Interviewer: The target is a bacterial glyoxalase-like domain protein: MIRLDHIGFVTKDIESLAGVFKALGISDITEPIENPSQKVAASFANVGDKEDVYVEILEPTRDDSPISKFLEKQGGGLHHLCFEVDNIEKTSEDLVAKGFKMIVPPEDCGAYDKNLKRDCSGITKIAFFIAADRFLVELIEKGR

The starting nanobody, numbered sequentially along its chain, is: EVQLVESGGGLVQAGGSLRLSCVASGIDISGSTVAWYRQPPGNERDWVATITPEKTYAADSVKGRFTVSRDNAKNTLYLQMNSLEPEDTATYYCWDFDEDIWGQGTLVTVSS

Structure prediction before any mutation:
Amino acid sequence: MIRLDHIGFVTKDIESLAGVFKALGISDITEPIENPSQKVAASFANVGDKEDVYVEILEPTRDDSPISKFLEKQGGGLHHLCFEVDNIEKTSEDLVAKGFKMIVPPEDCGAYDKNLKRDCSGITKIAFFIAADRFLVELIEKGR
Amino acid sequence: EVQLVESGGGLVQAGGSLRLSCVASGIDISGSTVAWYRQPPGNERDWVATITPEKTYAADSVKGRFTVSRDNAKNTLYLQMNSLEPEDTATYYCWDFDEDIWGQGTLVTVSS
């Protein structure tokens, strides 16, 4: 199974961008939660209704955040697509075999579960790859 | 112009150690995401290790033996390789995510 889980959007100000979604009539927007290990704060706006597809609204919390260079160069904007997969380890191996450049291997990501208040005992994992034309791809395997 | 230059490869006996360097010019690697890859003779390029501004990662096959680090003052990425095995024989490359560039590679040969 593969599905679009969220679109990462980088901004200087979460509140301003969340306001755009509110003006469009989207009310399911999480409060900003900091992820100190990634040096970002994130809110999730549910744009998929019952399908739970989100825009992940990201703001750097420090100048040395991984997204600070993107913000400086681009001024903000669409940063990555995240796809939910059944087996992140296998999918990651397959992408590497097909020539995708792995940036971050599958690793535990509790921040996703915290932001979306998921009631799960398993650990959510993410990975990052870059494809042609700087298409940044995130994979997520959700904890159950 | 952005360049990455690897060095430190050579011939070493199994169980030995080597330290690879990747010197960057034209970019400041502090705050960058940079990785080591390796290409064994006749094989595909494999991921070895990544360093991001906040943490490091290593492939299971080298975890505990290889350590990636950076020296921001020298604009240099390092790969410390310990307990080398013949299977570690490869050309080692550094790669910068932001600029999407590779170095020329440095050959490591591990003899049994």

Designer: All structures and binding changes here are computed predictions, not laboratory measurements.

Interviewer: Does mutating the binder's W to Q at position 95 help or hurt?

Designer: It hurts predicted binding. This CDR3 tryptophan rests against the target's strand residues K101, I103 and I130. With glutamine, the binder has no reliable placement, probably because a smaller, polar side chain covers that greasy surface poorly.

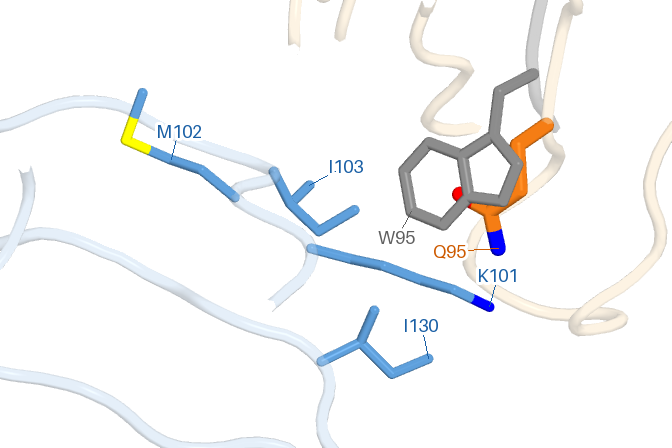
W to Q at position 95 near the target's K101, I103 and I130, with the old side chain gray, the new one orange and target residues blue. Here and below, any dashes link polar atoms that lie close in one sampled model; the text follows the consensus of the predictions, so the two can differ.

Interviewer: A colleague expects weaker binding from K to R at position 55, Y to K at 57 and D to P at 100. Do you agree?

Designer: Yes, predicted binding is far weaker. The binder's K55 and D100 form salt bridges with the target's E107 and K101, respectively, while its Y57 lies against V104 and P105 and hydrogen-bonds to E107. The candidate has no dependable pose. Losing the ring or the acid could matter, but the mutations cannot be separated.

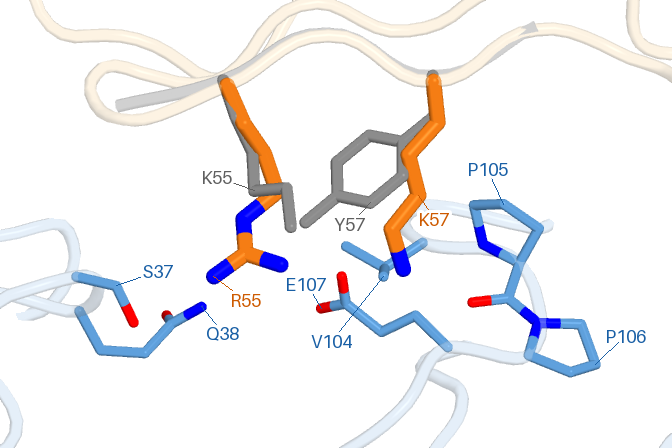
Y to K at position 57 and K to R at 55, overlaid on the parent's pose near the target's V104, P105 and E107.

Interviewer: What is the effect of D to T at position 98?

Designer: Improvement, as predicted. The CDR3 aspartate has a salt bridge to the target's K69 and a backbone hydrogen bond to R134. Threonine only grazes R134, and the binder's T50, Y57 and W95 also lose contacts with the target's I103 or V104. The contacts do not explain the gain, but this becomes the parent sequence.

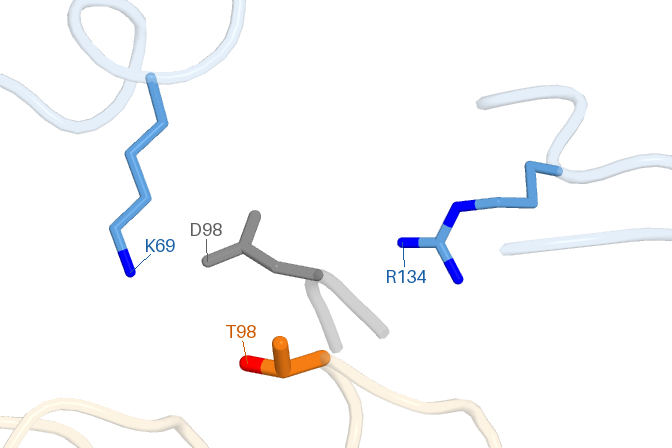
D to T at position 98 beside the target's K69 and R134.

Interviewer: Suppose I introduce P to A at position 53 and K to E at 55. What happens?

Designer: Predicted binding decreases, and the pose becomes uncertain. In CDR2, P53 has no lasting target contact, whereas K55 pairs with the target's E107. Putting an acid opposite that acid is the likelier cause, though the mutations come together.

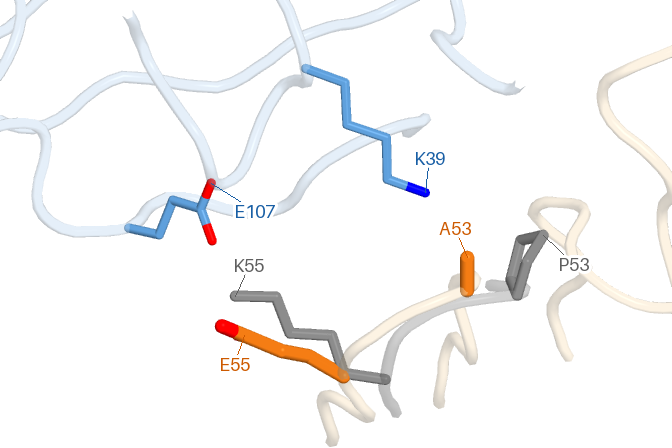
K to E at position 55 and P to A at 53, with the target's K39 and E107.

Interviewer: Does G to S at position 31 help or hurt?

Designer: It hurts in the prediction, leaving no trustworthy pose. This CDR1 glycine has no consistent target contact, so contacts offer no explanation. Perhaps the loop needs a backbone shape that glycine adopts more easily.

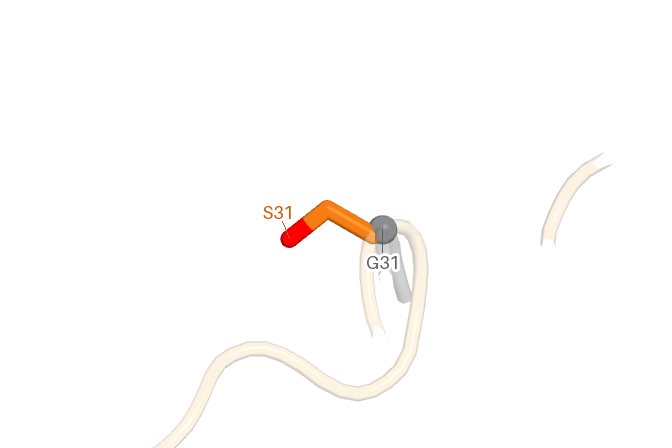
G to S at position 31, overlaid on the parent's pose, with no target residue close enough to draw.

Interviewer: Would my colleague be right to expect poorer binding from E to D at position 54, F to M at 97 and D to W at 100?

Designer: No, predicted binding is stronger, and this becomes the parent sequence. Binder position 54 trades its salt bridge to the target's K39 for a faint touch on S37. M97 keeps the phenylalanine's contact with the target's L136 but loses I103 and I130. Position 100 gives up its bridge to K101, and tryptophan spreads across the target's I130, D133, R134, F135 and L136.

The pose shifts too: the binder's D28 pairs with K69, and its framework Y37 and R45 meet K101 as W95 leaves it. Burying the broad ring plausibly helps, although this candidate cannot apportion the credit.

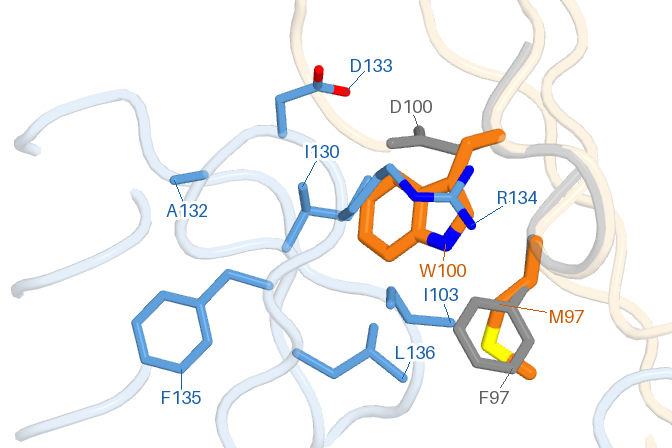
D to W at position 100 and F to M at 97, with the old binder overlaid on the new pose, near the target's I103, I130, R134 and L136.

Interviewer: Give me a short verdict on S to D at position 30 with W to M at 95.

Designer: A large predicted decline. Binder position 30 goes from brushing the target's K69 to a backbone hydrogen bond with it. M95 keeps the contact with I130 but loses I103, which the binder's T33, W47 and M97 now touch. I suspect these additions cannot replace the tryptophan's flat face, consistent with the glutamine result.

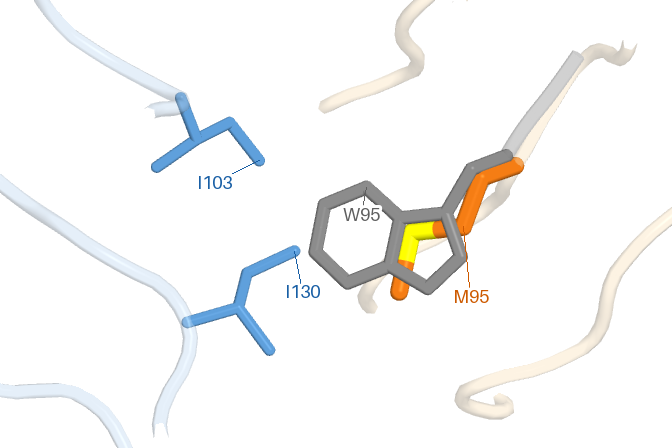
W to M at position 95 beside the target's I103 and I130.

Interviewer: What if I introduce T to W at position 33, K to F at 55 and Y to I at 57?

Designer: Predicted binding falls sharply, with no settled pose. The binder's T33 only skims the target's I103, and tryptophan may be too bulky there. Phenylalanine cannot reproduce K55's salt bridge to the target's E107, nor isoleucine Y57's hydrogen bond to it. Any of these could contribute.

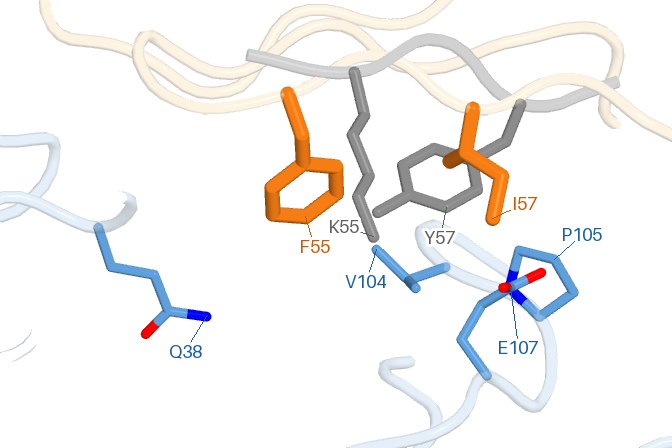
Y to I at position 57 and K to F at 55 near the target's V104, P105 and E107.

Interviewer: Do D to Q at position 28, I to P at 29 and W to M at 95 help or hurt?

Designer: They hurt predicted binding greatly, and no clear pose emerges. The binder loses the charge that pairs D28 with the target's K69, along with the W95 ring over I103 and I130. Its I29 has no stable target contact, but proline could distort CDR1. The causes remain entangled.

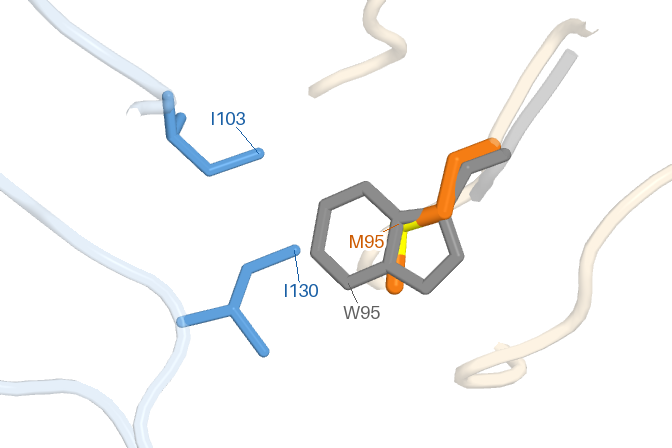
W to M at position 95 with the target's I103 and I130.

Interviewer: My colleague thinks I to V at position 29, S to T at 32 and W to V at 100 would weaken binding. Is that so?

Designer: Yes, greatly in the prediction, and the placement is unreliable. The binder's I29 makes no regular target contact and its S32 only brushes the target's K69. W100 is my main suspect, since valine is too small to span the target's surface from I130 to L136.

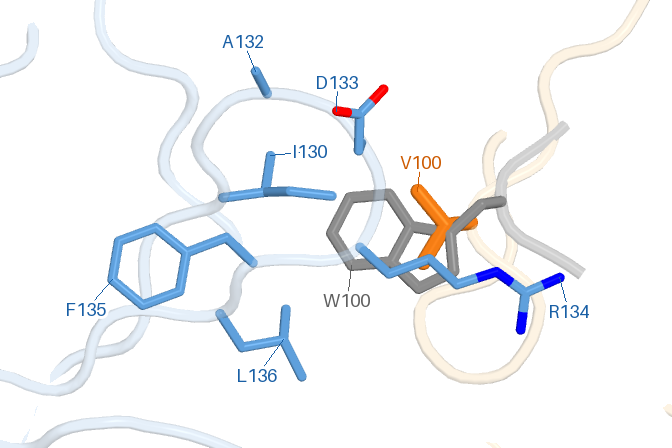
W to V at position 100 near the target's I130, D133, R134 and L136.

Interviewer: A verdict on M to Y at position 97?

Designer: Decline, by prediction. Tyrosine keeps methionine's contact with the target's L136 and also leans on and hydrogen-bonds to H79, while the binder's W47 gains I103. Those additions do not explain the loss. A flexible side chain may suit this pose better than a rigid ring with a polar tip.

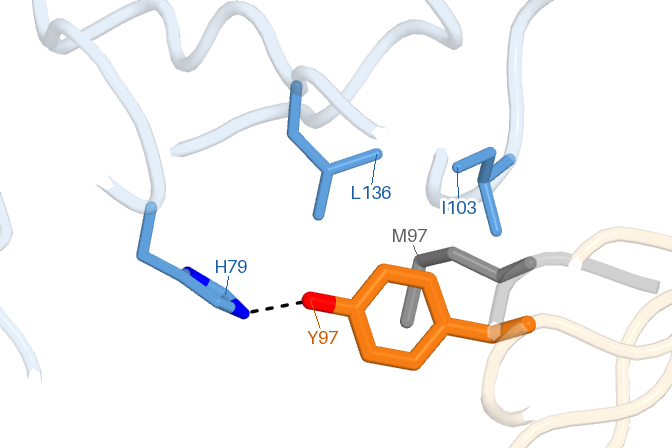
M to Y at position 97 among the target's H79, I103 and L136.

Interviewer: Say I introduce D to S at position 28 and W to D at 100. What happens?

Designer: Predicted binding drops steeply, without a credible pose. Serine removes the binder's salt bridge to the target's K69. Aspartate replaces the large ring with a charge near the target's hydrophobic I130 and L136 and acidic D133. Either loss might matter.

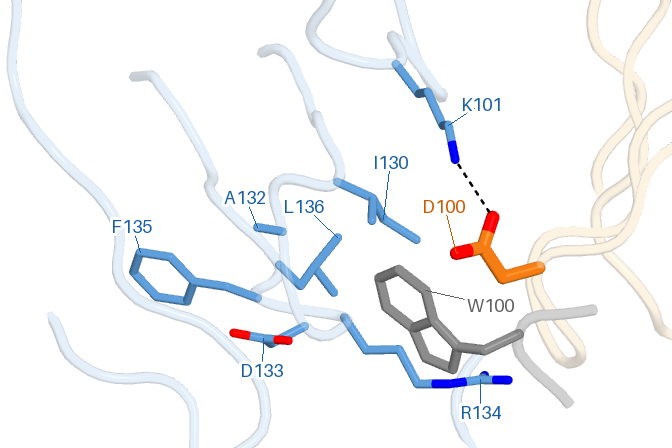
W to D at position 100 near the target's K101, I130, D133 and L136.

Interviewer: Do G to F at position 31 and S to P at 32 help or hurt?

Designer: They hurt predicted binding badly. The binder's G31 lightly touches the target's P66 and K69, and phenylalanine presses against D64 and K69. Proline loses S32's faint contact with K69. Together they may strain CDR1, which would fit the earlier result of replacing this glycine.

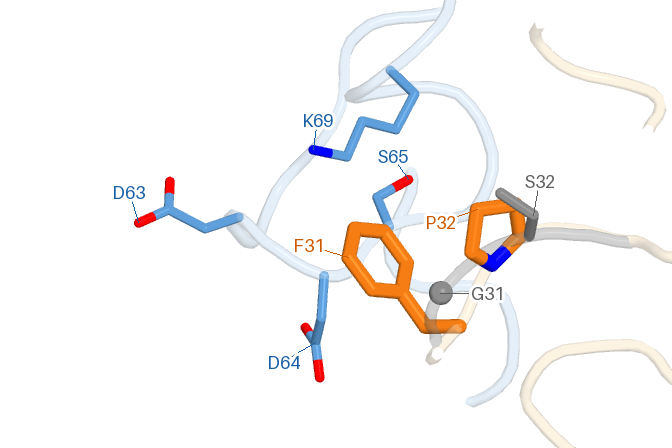
G to F at position 31 and S to P at 32 near the target's D64 and K69.

Interviewer: Is my colleague right that E to K at position 99 weakens binding?

Designer: Yes, predicted binding is much weaker. The CDR3 glutamate lies against the target's helix residue K73 and forms a salt bridge with it. Lysine leaves no convincing pose, most likely because attraction becomes repulsion.

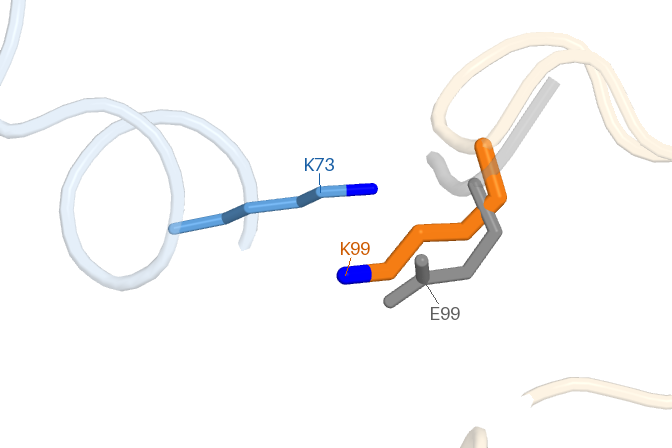
E to K at position 99, overlaid on the parent's pose beside the target's K73.

Interviewer: How would you sum up W to D at position 100 on its own?

Designer: A large predicted decline. The tryptophan's packing over the target's I130 and D133 through L136 goes, and the pose is unresolved. This isolates W100 as important to the parent sequence. Aspartate pairs with the target's K101 in the starting design, so its suitability apparently depends on the neighboring binder residues and the pose.

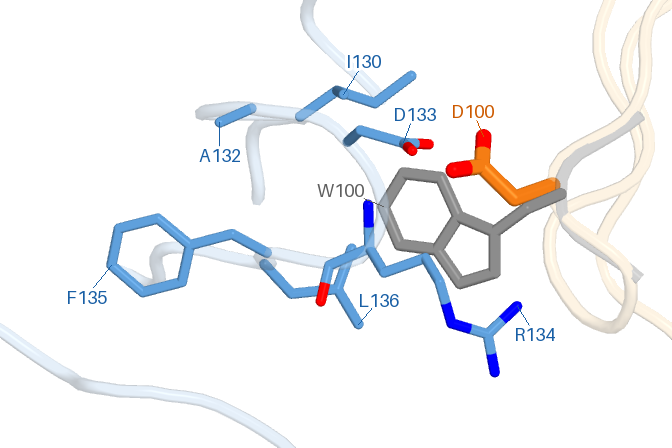
W to D at position 100, overlaid on the parent's pose near the target's I130, D133, R134 and L136.

Interviewer: What happens if I introduce T to I at position 52 and P to A at 53?

Designer: Predicted binding increases, and both mutations are kept. The binder's T52 has no persistent target contact, whereas isoleucine meets the target's P66, a suitable nonpolar partner. Alanine retains P53's contact with P66 and adds Q38 and K39. Elsewhere, the binder's G31 gains a backbone-to-backbone hydrogen bond with K69, D28 nestles against K69, and W47 reaches I103. CDR2 may be seating more snugly, though neither mutation can take sole credit.

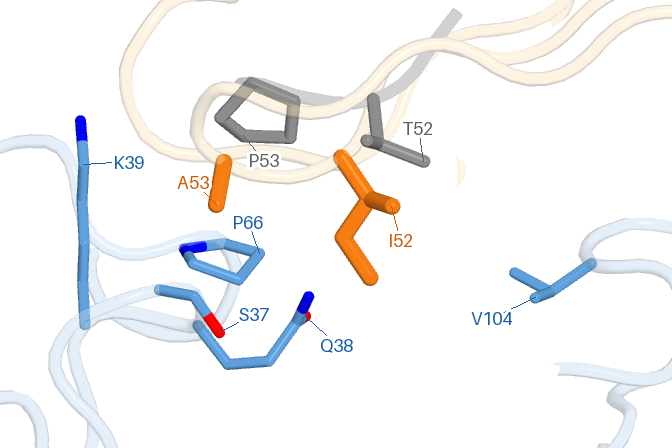
P to A at position 53 and T to I at 52 near the target's Q38, K39 and P66.

Interviewer: Which design is best overall?

Designer: That last candidate, which has a confidently modelled interface and is predicted to bind far better than the start. It carries I52, A53, D54, M97, T98 and W100: EVQLVESGGGLVQAGGSLRLSCVASGIDISGSTVAWYRQPPGNERDWVATIIADKTYAADSVKGRFTVSRDNAKNTLYLQMNSLEPEDTATYYCWDMTEWIWGQGTLVTVSS

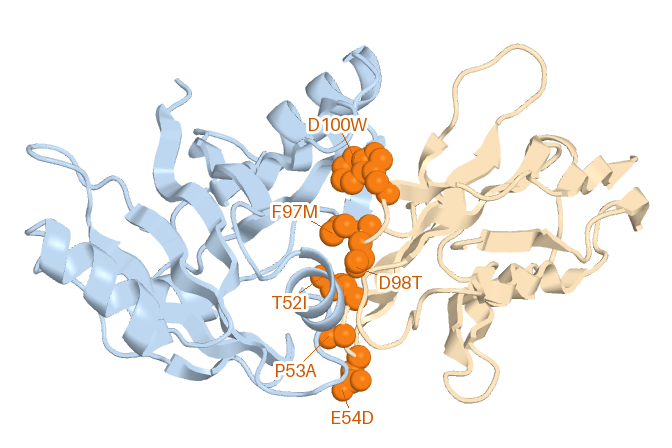
The final complex, with the target pale blue, the binder pale orange and side chains that differ from the start as orange spheres.

Interviewer: What does this target want from a binder?

Designer: The predictions favor large aromatic side chains on its hydrophobic strands: the binder's W95 over I103 and I130, and W100 over I130, L136 and the neighboring loop. Flexible M97 is preferred to tyrosine beside them. The binder's framework Y37, R45, W47 and W102, with T50 and Y57 in CDR2, cover the target's stretch from K101 to P105.

Around that core, they favor complementary charges: the binder's E99 opposite K73 and, with less direct evidence, K55 opposite E107 and D54 opposite K39. They also favor the binder's nonpolar I52 and A53 together at the target's P66, glycine at 31, and threonine over aspartate at 98.

They argue against shrinking W95 or W100, reversing the paired charges, or crowding CDR1. Extra contacts alone do not guarantee better predicted binding.